Designing a minibinder against an Anaerostipes alpha/beta hydrolase

The surface this binder covers is a mostly helical patch on an alpha/beta hydrolase from Anaerostipes. Acidic side chains run across it among hydrophobic ones, with arginines and a stretch of loop nearby. Our binder, 69 residues long, faces it with two helices and a loop. The structures here are computed, so every effect on binding is a prediction rather than a measurement.

The target sequence: MKEKAMALILPGLGYHSDKPLLYYAKKRFQKRGYKIREIVYRNLPEWSEDNLDILADIVTDQAEEQLRQIDAESYEDIVFISKSIGSVAACRMIEEWNKKWEHICFTPVNLTVPLLQPENTMVFSGTADPLINTAELKKVCKHREIPLYLIEDGNHSLETGDVLQDLRQLRRIMGIL

The starting binder: MKTRVEMLIDLIKERYLRRNGKEVKEIIFFDEEGNEVTAEEFLEIYTRLYKKYGYSLFSSRFKFRIYPV

Co-folded model of the target and the binder:
């Protein structure tokens, strides 16, 4: 049922829903009949390495409030599609609602790693992403049996700077979704 | 640029106003043993426990009391 499925988009701070990963993920799920809902952050303070933990709680609080305004219980299928710091919020929301919702996690940050849940989660990460410890991410995903797709030489946008290579990787990523 | 203490206090005030419709007059923070501490001392506890366990600010592990206007 089209009204029974929702894809909730949790963007990054500078990676909004019109950027390639989220744009094409939305298109893939729209084709399957999912209703697309996008989290919008407001009045966020500037981030720094020193405040990322508090900033993640601010992002999570805003995302939770927006989900409460949606009758999530009316949907049979819910998928969270998250980017960067939005992945912290996605993990916390799924845990808070005590649900087994699907989670497509793009470019998690170090704060995300301990929160990753073993069921219904898949993770995409770039091996050249400076905001994640790839070795630790691999260890946790292996231990928790979470599918992890690494984009070799990919940065925090899963891009290498070679446009044709990046388009091939994007096609591969969307084929997995 | 806001300090970490200002960010903490602003988050608590904004959430309280949204959920209760009331302005916050005062926030009293406590340590793990229940002793009153400063916002700076509370934030050190929060940062340590977040790094170690991933606890969010609003989990039951952190204690603060809100007094509305």
């Amino acid at each position: 049922m089209k009204e029974k499925a929702m894809a909730l988009i949790l963007p990054g701070l500078g990676y909004h829903s019109d950027k390639p990963l989220l744009y094409y993920a939305k298109k893939r799920f729209q084709k399957r009949g999912y209703k697309i809902r996008e989290i919008v952050y407001r009045n966020l303070p500037e981030w720094s390495e020193d405040n990322l933990d508090i900033l993640a709680d601010i992002v999570t609080d805003q995302a939770e409030e927006q989900l409460r305004q949606i009758d999530a219980e009316s949907y049979e299928d819910i998928v969270f599609i998250s980017k960067s710091i939005g992945s912290v919020a996605a993990c916390r929301m799924i845990e808070e609602w005590n649900k087994k919702w699907e989670h497509i996690c793009f470019t998690p940050v170090n704060l995300t790693v301990p929160l990753l849940q073993p069921e219904n989660t898949m993770v995409f990460s770039g091996t050249a992403d400076p905001l994640i410890n790839t070795a630790e991410l691999k260890k946790v995903c292996k231990h928790r049996e979470i599918p992890l797709y690494l984009i070799e030489d990919g940065n925090h946008s899963l891009e290498t700077g070679d446009v044709l290579q990046d388009l091939r990787q994007l096609r591969r990523i969307m084929g997995i979704l | 640029m806001k300090t970490r203490v200002e960010m903490l206090i602003d988050l608590i005030k904004e959430r309280y106003l949204r959920r209760n419709g009331k302005e916050v007059k005062e926030i009293i923070f406590f340590d793990e043993e229940g002793n009153e501490v400063t916002a700076e001392e509370f934030l050190e506890i929060y940062t340590r426990l977040y790094k170690k366990y991933g606890y969010s600010l609003f989990s039951s592990r952190f204690k603060f009391r809100i007094y509305p206007v």

Each step makes one change to the reference, meaning the best design so far, and is compared with it.

If we change Tyr53 to Lys in the binder's second helix, does the binder become less sticky toward the target? No, it is predicted to be about equally sticky. The tyrosine has no lasting contact with the target, and the lysine only grazes the target's Leu115. The new charge finds no partner, and we keep the starting design.

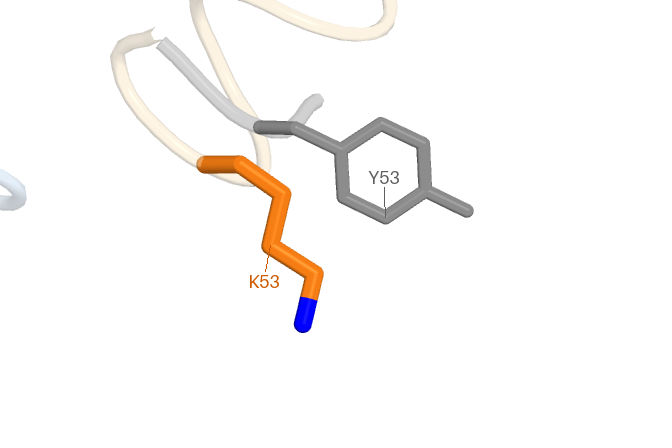
Binder Tyr53 to Lys, with the old side chain gray and the new one orange; target residues, blue in these close-ups, are too distant to be drawn here. The close-ups each come from a single predicted structure, whose polar contacts are dashed; the text follows the consensus of the predictions, so the two can differ.

Does Arg15 to Phe, in the binder's first helix, push affinity up or down? Down, and a long way, in the prediction. The arginine lies against the target's Asp61 and forms a salt bridge with it, which an uncharged ring cannot do. The variant has no reliably modelled binding position, so blaming the missing bridge is an inference. Arg15 stays.

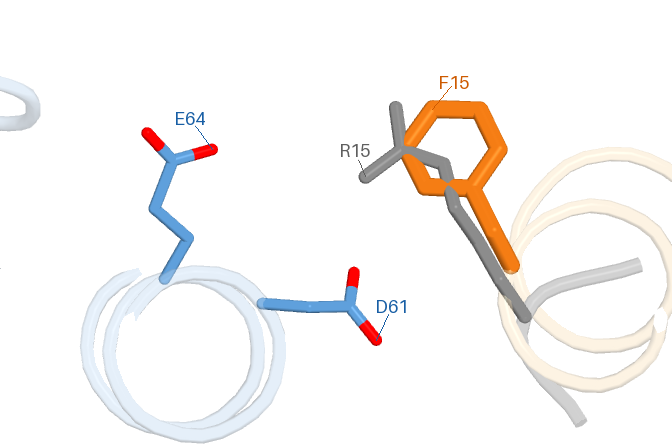
Binder Arg15 to Phe, with the target's Asp61 and Glu64.

How should Tyr50 to Met, in the binder's second helix, rank against the reference? Above it, in predicted binding. The tyrosine rests against the target's Asp53, Arg92 and Leu111, while methionine keeps Asp53 and Leu111 and lets go of Arg92. Binder Met1 loses the target's Glu46, but hydrogen bonds appear from binder Tyr46 to the target's Ile54 backbone, from the binder's Tyr55 backbone to Arg92, and from binder Ser56 to Asp57. A slimmer, flexible side chain may let its neighbours settle closer. This becomes the reference.

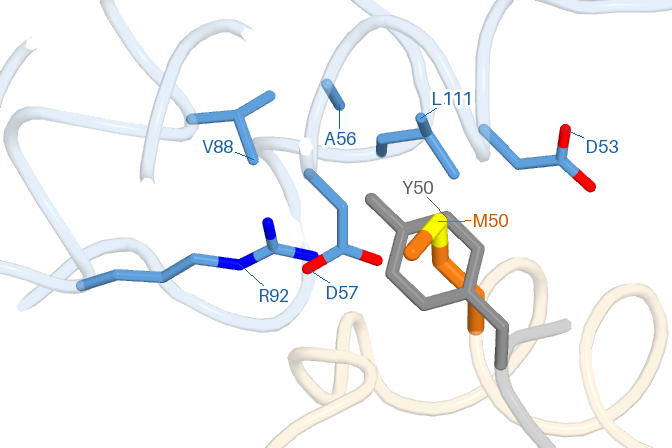
Binder Tyr50 to Met, with target residues including Asp53, Arg92 and Leu111.

Does Arg18 to Tyr, in the first helix, make this a weaker binder? Yes, the model expects a weaker one. The arginine forms salt bridges with the target's Asp61 and Glu65. Tyrosine still leans on Glu65 but has no positive charge to offer, which suggests that touching these acids is worth less than pairing with them. We keep Arg18.

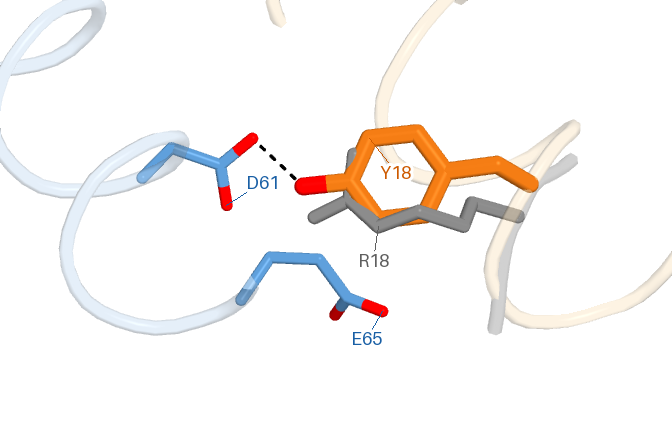
Binder Arg18 to Tyr, with the target's Asp61 and Glu65.

With Ser56 to Asp, in the loop after the second helix, does the binder lose stickiness? Yes, it is predicted to be less sticky. The serine hydrogen-bonds to the target's Asp57 and touches Arg92. Aspartate still touches Arg92, but it loses the hydrogen bond and puts a negative charge near the target's Asp57 and Glu64. Repulsion is the likely cost, and the change is dropped.

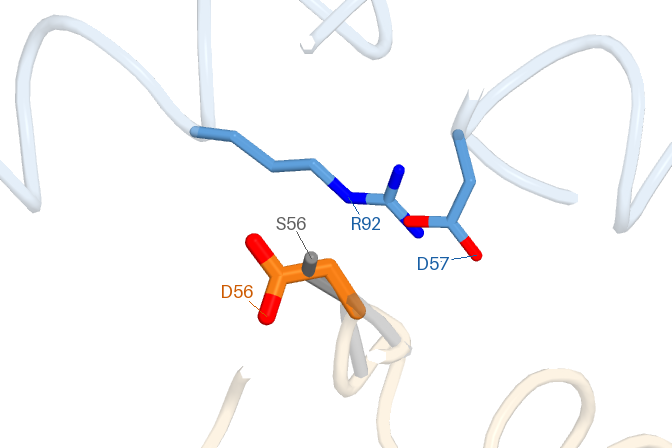
Binder Ser56 to Asp, with the target's Asp57 and Arg92.

Which way does Gly54 to Asp, in the same loop, move the affinity? Sharply down, as computed. The glycine's backbone hydrogen-bonds to the target's Arg92, whereas the aspartate lies against the target's nonpolar Pro114 and Leu115, poor company for a charge. Binder Met7 picks up the target's Leu55, but the Arg92 bonds from binder positions 54 and 55 vanish, as do Tyr46's bond to Ile54 and Met50's contact with Leu111. The loop may need glycine's small size or backbone freedom, and Gly54 stays.

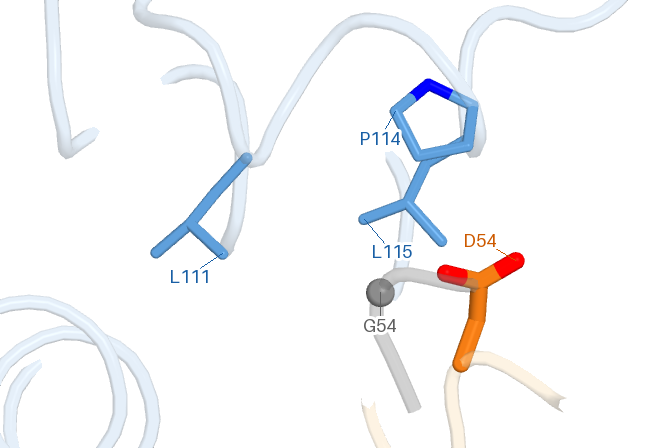
Binder Gly54 to Asp, with the target's Leu111, Pro114 and Leu115.

Where would you place the binder's Ser56 to Gly against the reference? The prediction places it above. Glycine gives up the serine's hydrogen bond to the target's Asp57 and only brushes that residue and Arg92. Contacts alone do not explain the gain, though the loop may sit more comfortably without a side chain here. Gly56 joins Met50 in the new reference.

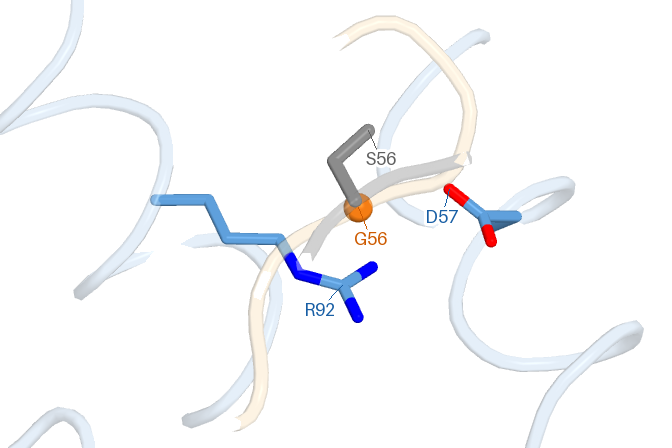
Binder Ser56 to Gly, with the target's Asp57 and Arg92.

Is the binder any weaker with Met7 to Gln in its first helix? Yes, its predicted binding is weaker. Methionine spreads across the target's Pro45, Asn51 and Ile54, while glutamine holds only Ile54. The two are similar in length, so the polar amide probably suits this partly hydrophobic spot less well. Met7 is retained.

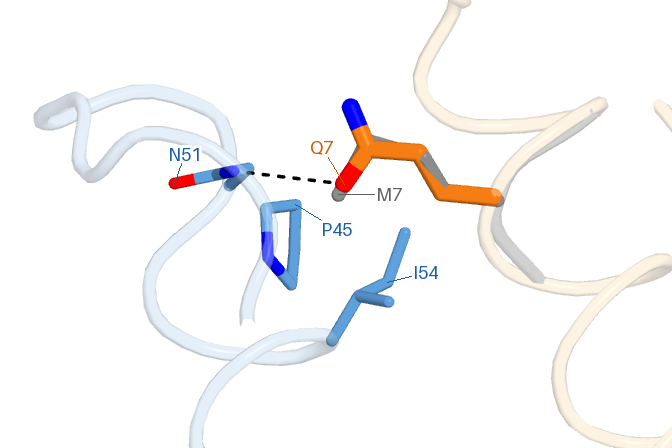
Binder Met7 to Gln, with the target's Pro45, Asn51 and Ile54.

Does Phe30 to Tyr, on the binder's first strand, make it less sticky? No, the two are modelled as about equally sticky. Neither ring keeps up any contact with the target, so the added hydroxyl has nothing there to engage. The reference is unchanged.

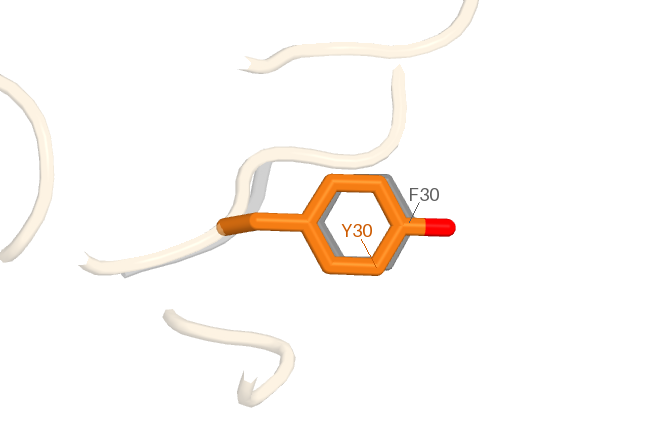
Binder Phe30 to Tyr, with no target residue near enough to be drawn.

Does changing the binder's Met50 to Tyr, now alongside Gly56, raise or lower affinity? It lowers the predicted affinity. Tyrosine keeps the target's Asp53 and Leu111 and again reaches Arg92. So methionine is preferred with either serine or glycine at position 56, despite touching less of the target. Fit seems to matter more than reach, and Met50 stays.

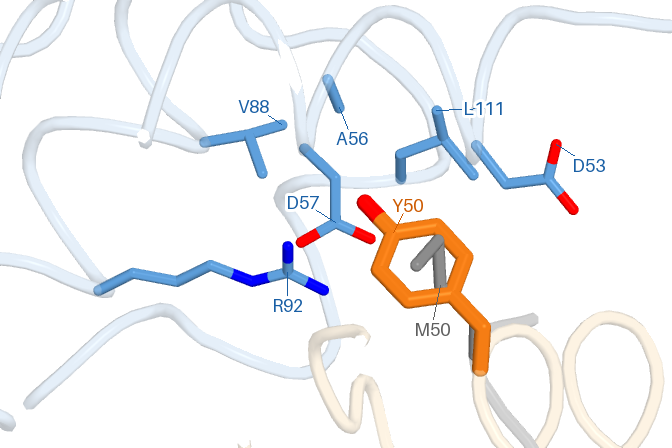
Binder Met50 to Tyr, with target residues including Asp53, Arg92 and Leu111.

How does Leu57 to His, in the binder's loop, compare with the reference? Its computed binding falls below. The leucine's backbone hydrogen-bonds to the target's Asp57, but histidine makes no lasting contact, and the whole binder shifts. Binder Met7 gains the target's Leu55 and Ile58, Tyr55 meets Arg92, and Arg19 leaves the like-charged Arg68, yet binder Tyr46 loses its hold on Asp53. Leucine may help keep the binder seated, and we keep it.

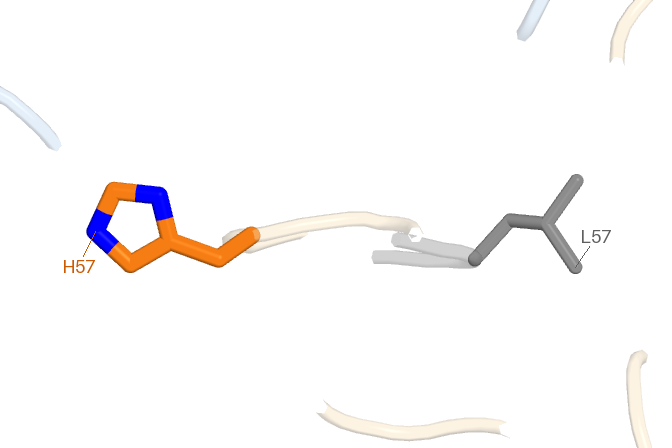
Binder Leu57 to His, with the old binder laid onto the new pose and no target residue close enough to be drawn.

Does Tyr53 to Lys weaken the binder now that it carries Met50 and Gly56? Yes, this time it is predicted to be weaker. Both side chains merely skim the target's Pro114 and Leu115, so the contacts offer no clear explanation. Notice that a change can be neutral in one design and costly in a close relative. Tyr53 remains.

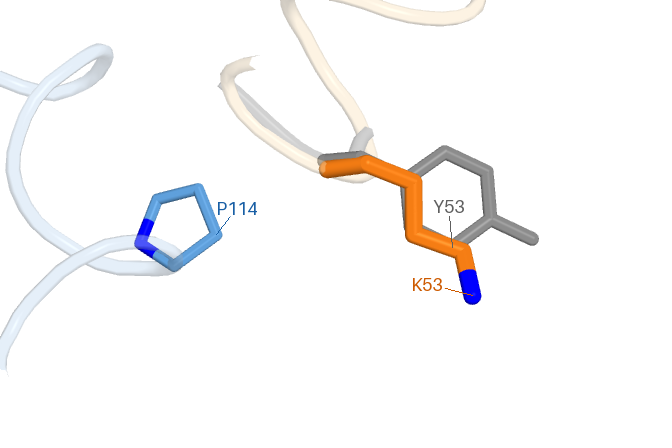
Binder Tyr53 to Lys, with the target's Pro114.

With Tyr55 to Val in its loop, does the binder become less sticky? No, it is predicted to become stickier. In the reference, the tyrosine makes only glancing contact with the target's Arg92 and Leu115. With valine, the backbone at this position hydrogen-bonds to Arg92. The compact, branched side chain perhaps helps the loop present its backbone, and Val55 is carried into the new reference.

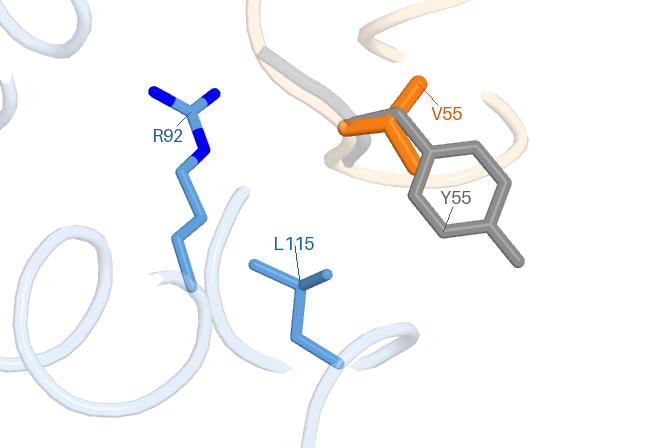
Binder Tyr55 to Val, with the target's Arg92 and Leu115.

Would you expect Leu8 to Thr, in the binder's first helix, to send affinity up or down? Down, says the prediction. Either residue scarcely reaches the target's Ile54, but the neighbours respond: binder Arg4 trades Ile54 for Asn51, and binder Arg15 no longer lies snugly against Asp61. Leucine may support the helix in a way that the smaller, more polar threonine cannot. We keep Leu8.

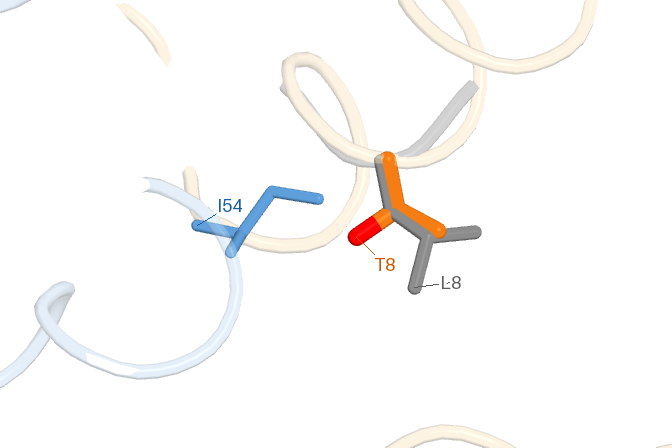
Binder Leu8 to Thr, with the target's Ile54.

Where does the binder's Gly56 to Trp stand against the reference? Below it, in modelled binding. Glycine hardly meets the target, while tryptophan presses against its Thr60, Asp61, Glu64 and Arg92. Binder Arg15 gains a salt bridge to Glu64 and Met50 reaches Arg92, although binder Thr47 loses its hydrogen bond to Asp53. All that added contact does not pay, which fits a loop that prefers no side chain here. Gly56 stays.

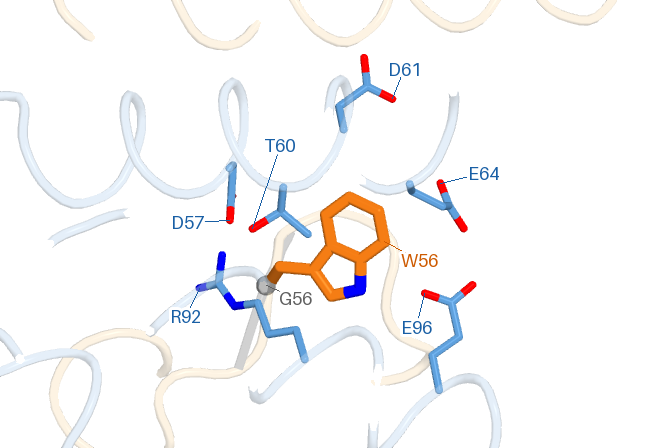
Binder Gly56 to Trp, with target residues including Asp57, Thr60, Asp61, Glu64 and Arg92.

With Val55 now in place, does Leu57 to His make a weaker binder? Yes, a much weaker one by prediction. In place of leucine's backbone bond, histidine touches the target's Ile54 and Asp57 and makes its own hydrogen bond to Asp57. Binder Met1 and Arg4 gain the target's Glu46 and Asn51, respectively. However, binder Tyr46 loses its bonds to the Asp53 and Ile54 backbone, and Thr47 its bond to Asp53. Both histidine variants thus disturb Tyr46, a plausible source of the cost, and Leu57 stays.

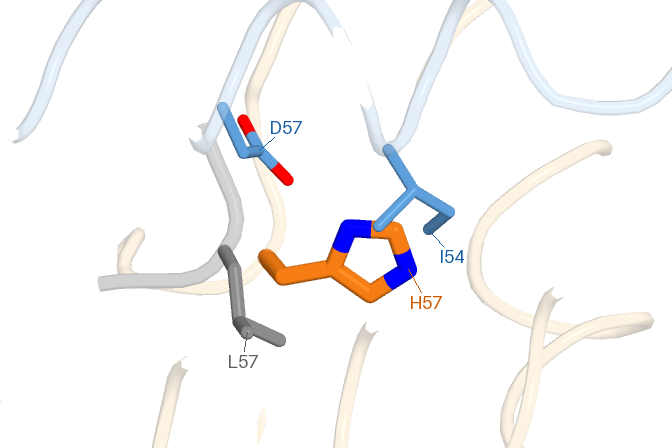
Binder Leu57 to His, with the target's Ile54 and Asp57.

Does Leu8 to Phe leave the binder less sticky? Yes, far less sticky in the model. Like leucine, the ring only grazes the target's Ile54, so interface contacts do not account for the drop. With threonine also faring worse, we might infer that the binder's own packing needs leucine's size and shape. The change is set aside.

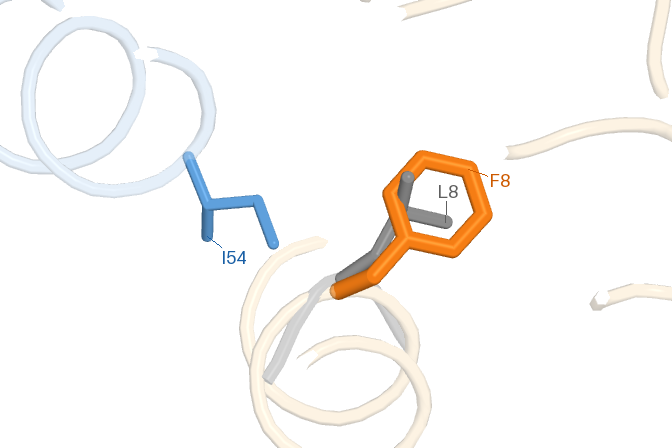
Binder Leu8 to Phe, with the target's Ile54.

And does the binder's Leu57 to Phe push affinity up or down? Steeply down, the prediction says. The backbone hydrogen bond to the target's Asp57 survives, so that bond is evidently not enough, and the contacts leave the loss unexplained. Both rings tried here fare worse than leucine, perhaps because they fit poorly within the binder. Leu57 is kept.

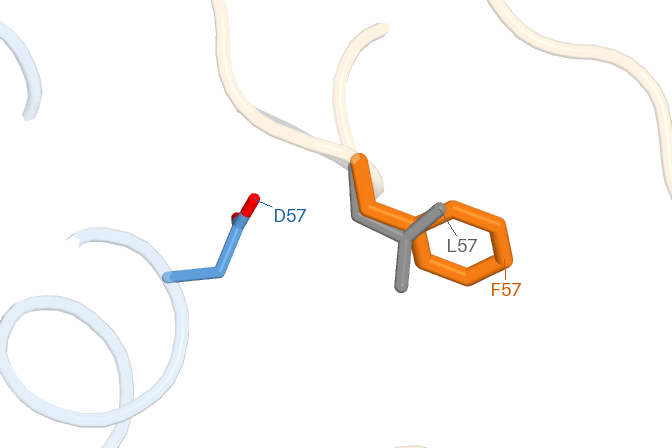
Binder Leu57 to Phe, with the target's Asp57.

The best design overall carries Tyr50 to Met, Tyr55 to Val and Ser56 to Gly. It is predicted to bind far better than the start, and its interface is modelled with confidence.

The final binder: MKTRVEMLIDLIKERYLRRNGKEVKEIIFFDEEGNEVTAEEFLEIYTRLMKKYGVGLFSSRFKFRIYPV

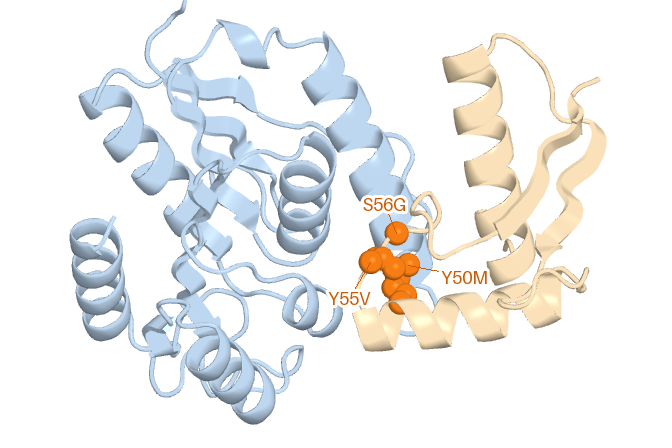
The whole final complex, with the target pale blue, the binder pale orange and the side chains that differ from the start as orange spheres.

So what does this target want? Along the binder's first helix, the predictions favor arginines at 15 and 18, paired with the target's Asp61 and Glu65, and a hydrophobic Met7 over the target's Pro45 and Ile54. Binder Arg4 pairs with the target's Asp53, and binder Leu11 covers its Asp57, Ile58 and Asp61, though neither position was varied. In the second helix, Tyr46 and Thr47, also unvaried, supply hydrogen bonds around the target's Asp53, Ile54 and Asp57, while a flexible Met50 is favored against Asp53 and Leu111.

In the binder's loop, the predictions favor small residues, Gly54, Val55 and Gly56, followed by Leu57, with the backbone bonding to the target's Arg92 and Asp57. They also favor keeping Leu8 and Tyr53, although these hardly touch the target. They argue against acids at binder positions 54 and 56, a polar amide at 7, aromatic replacements for the paired arginines, and rings at 8, 50 and 55 through 57, even where a ring adds contact.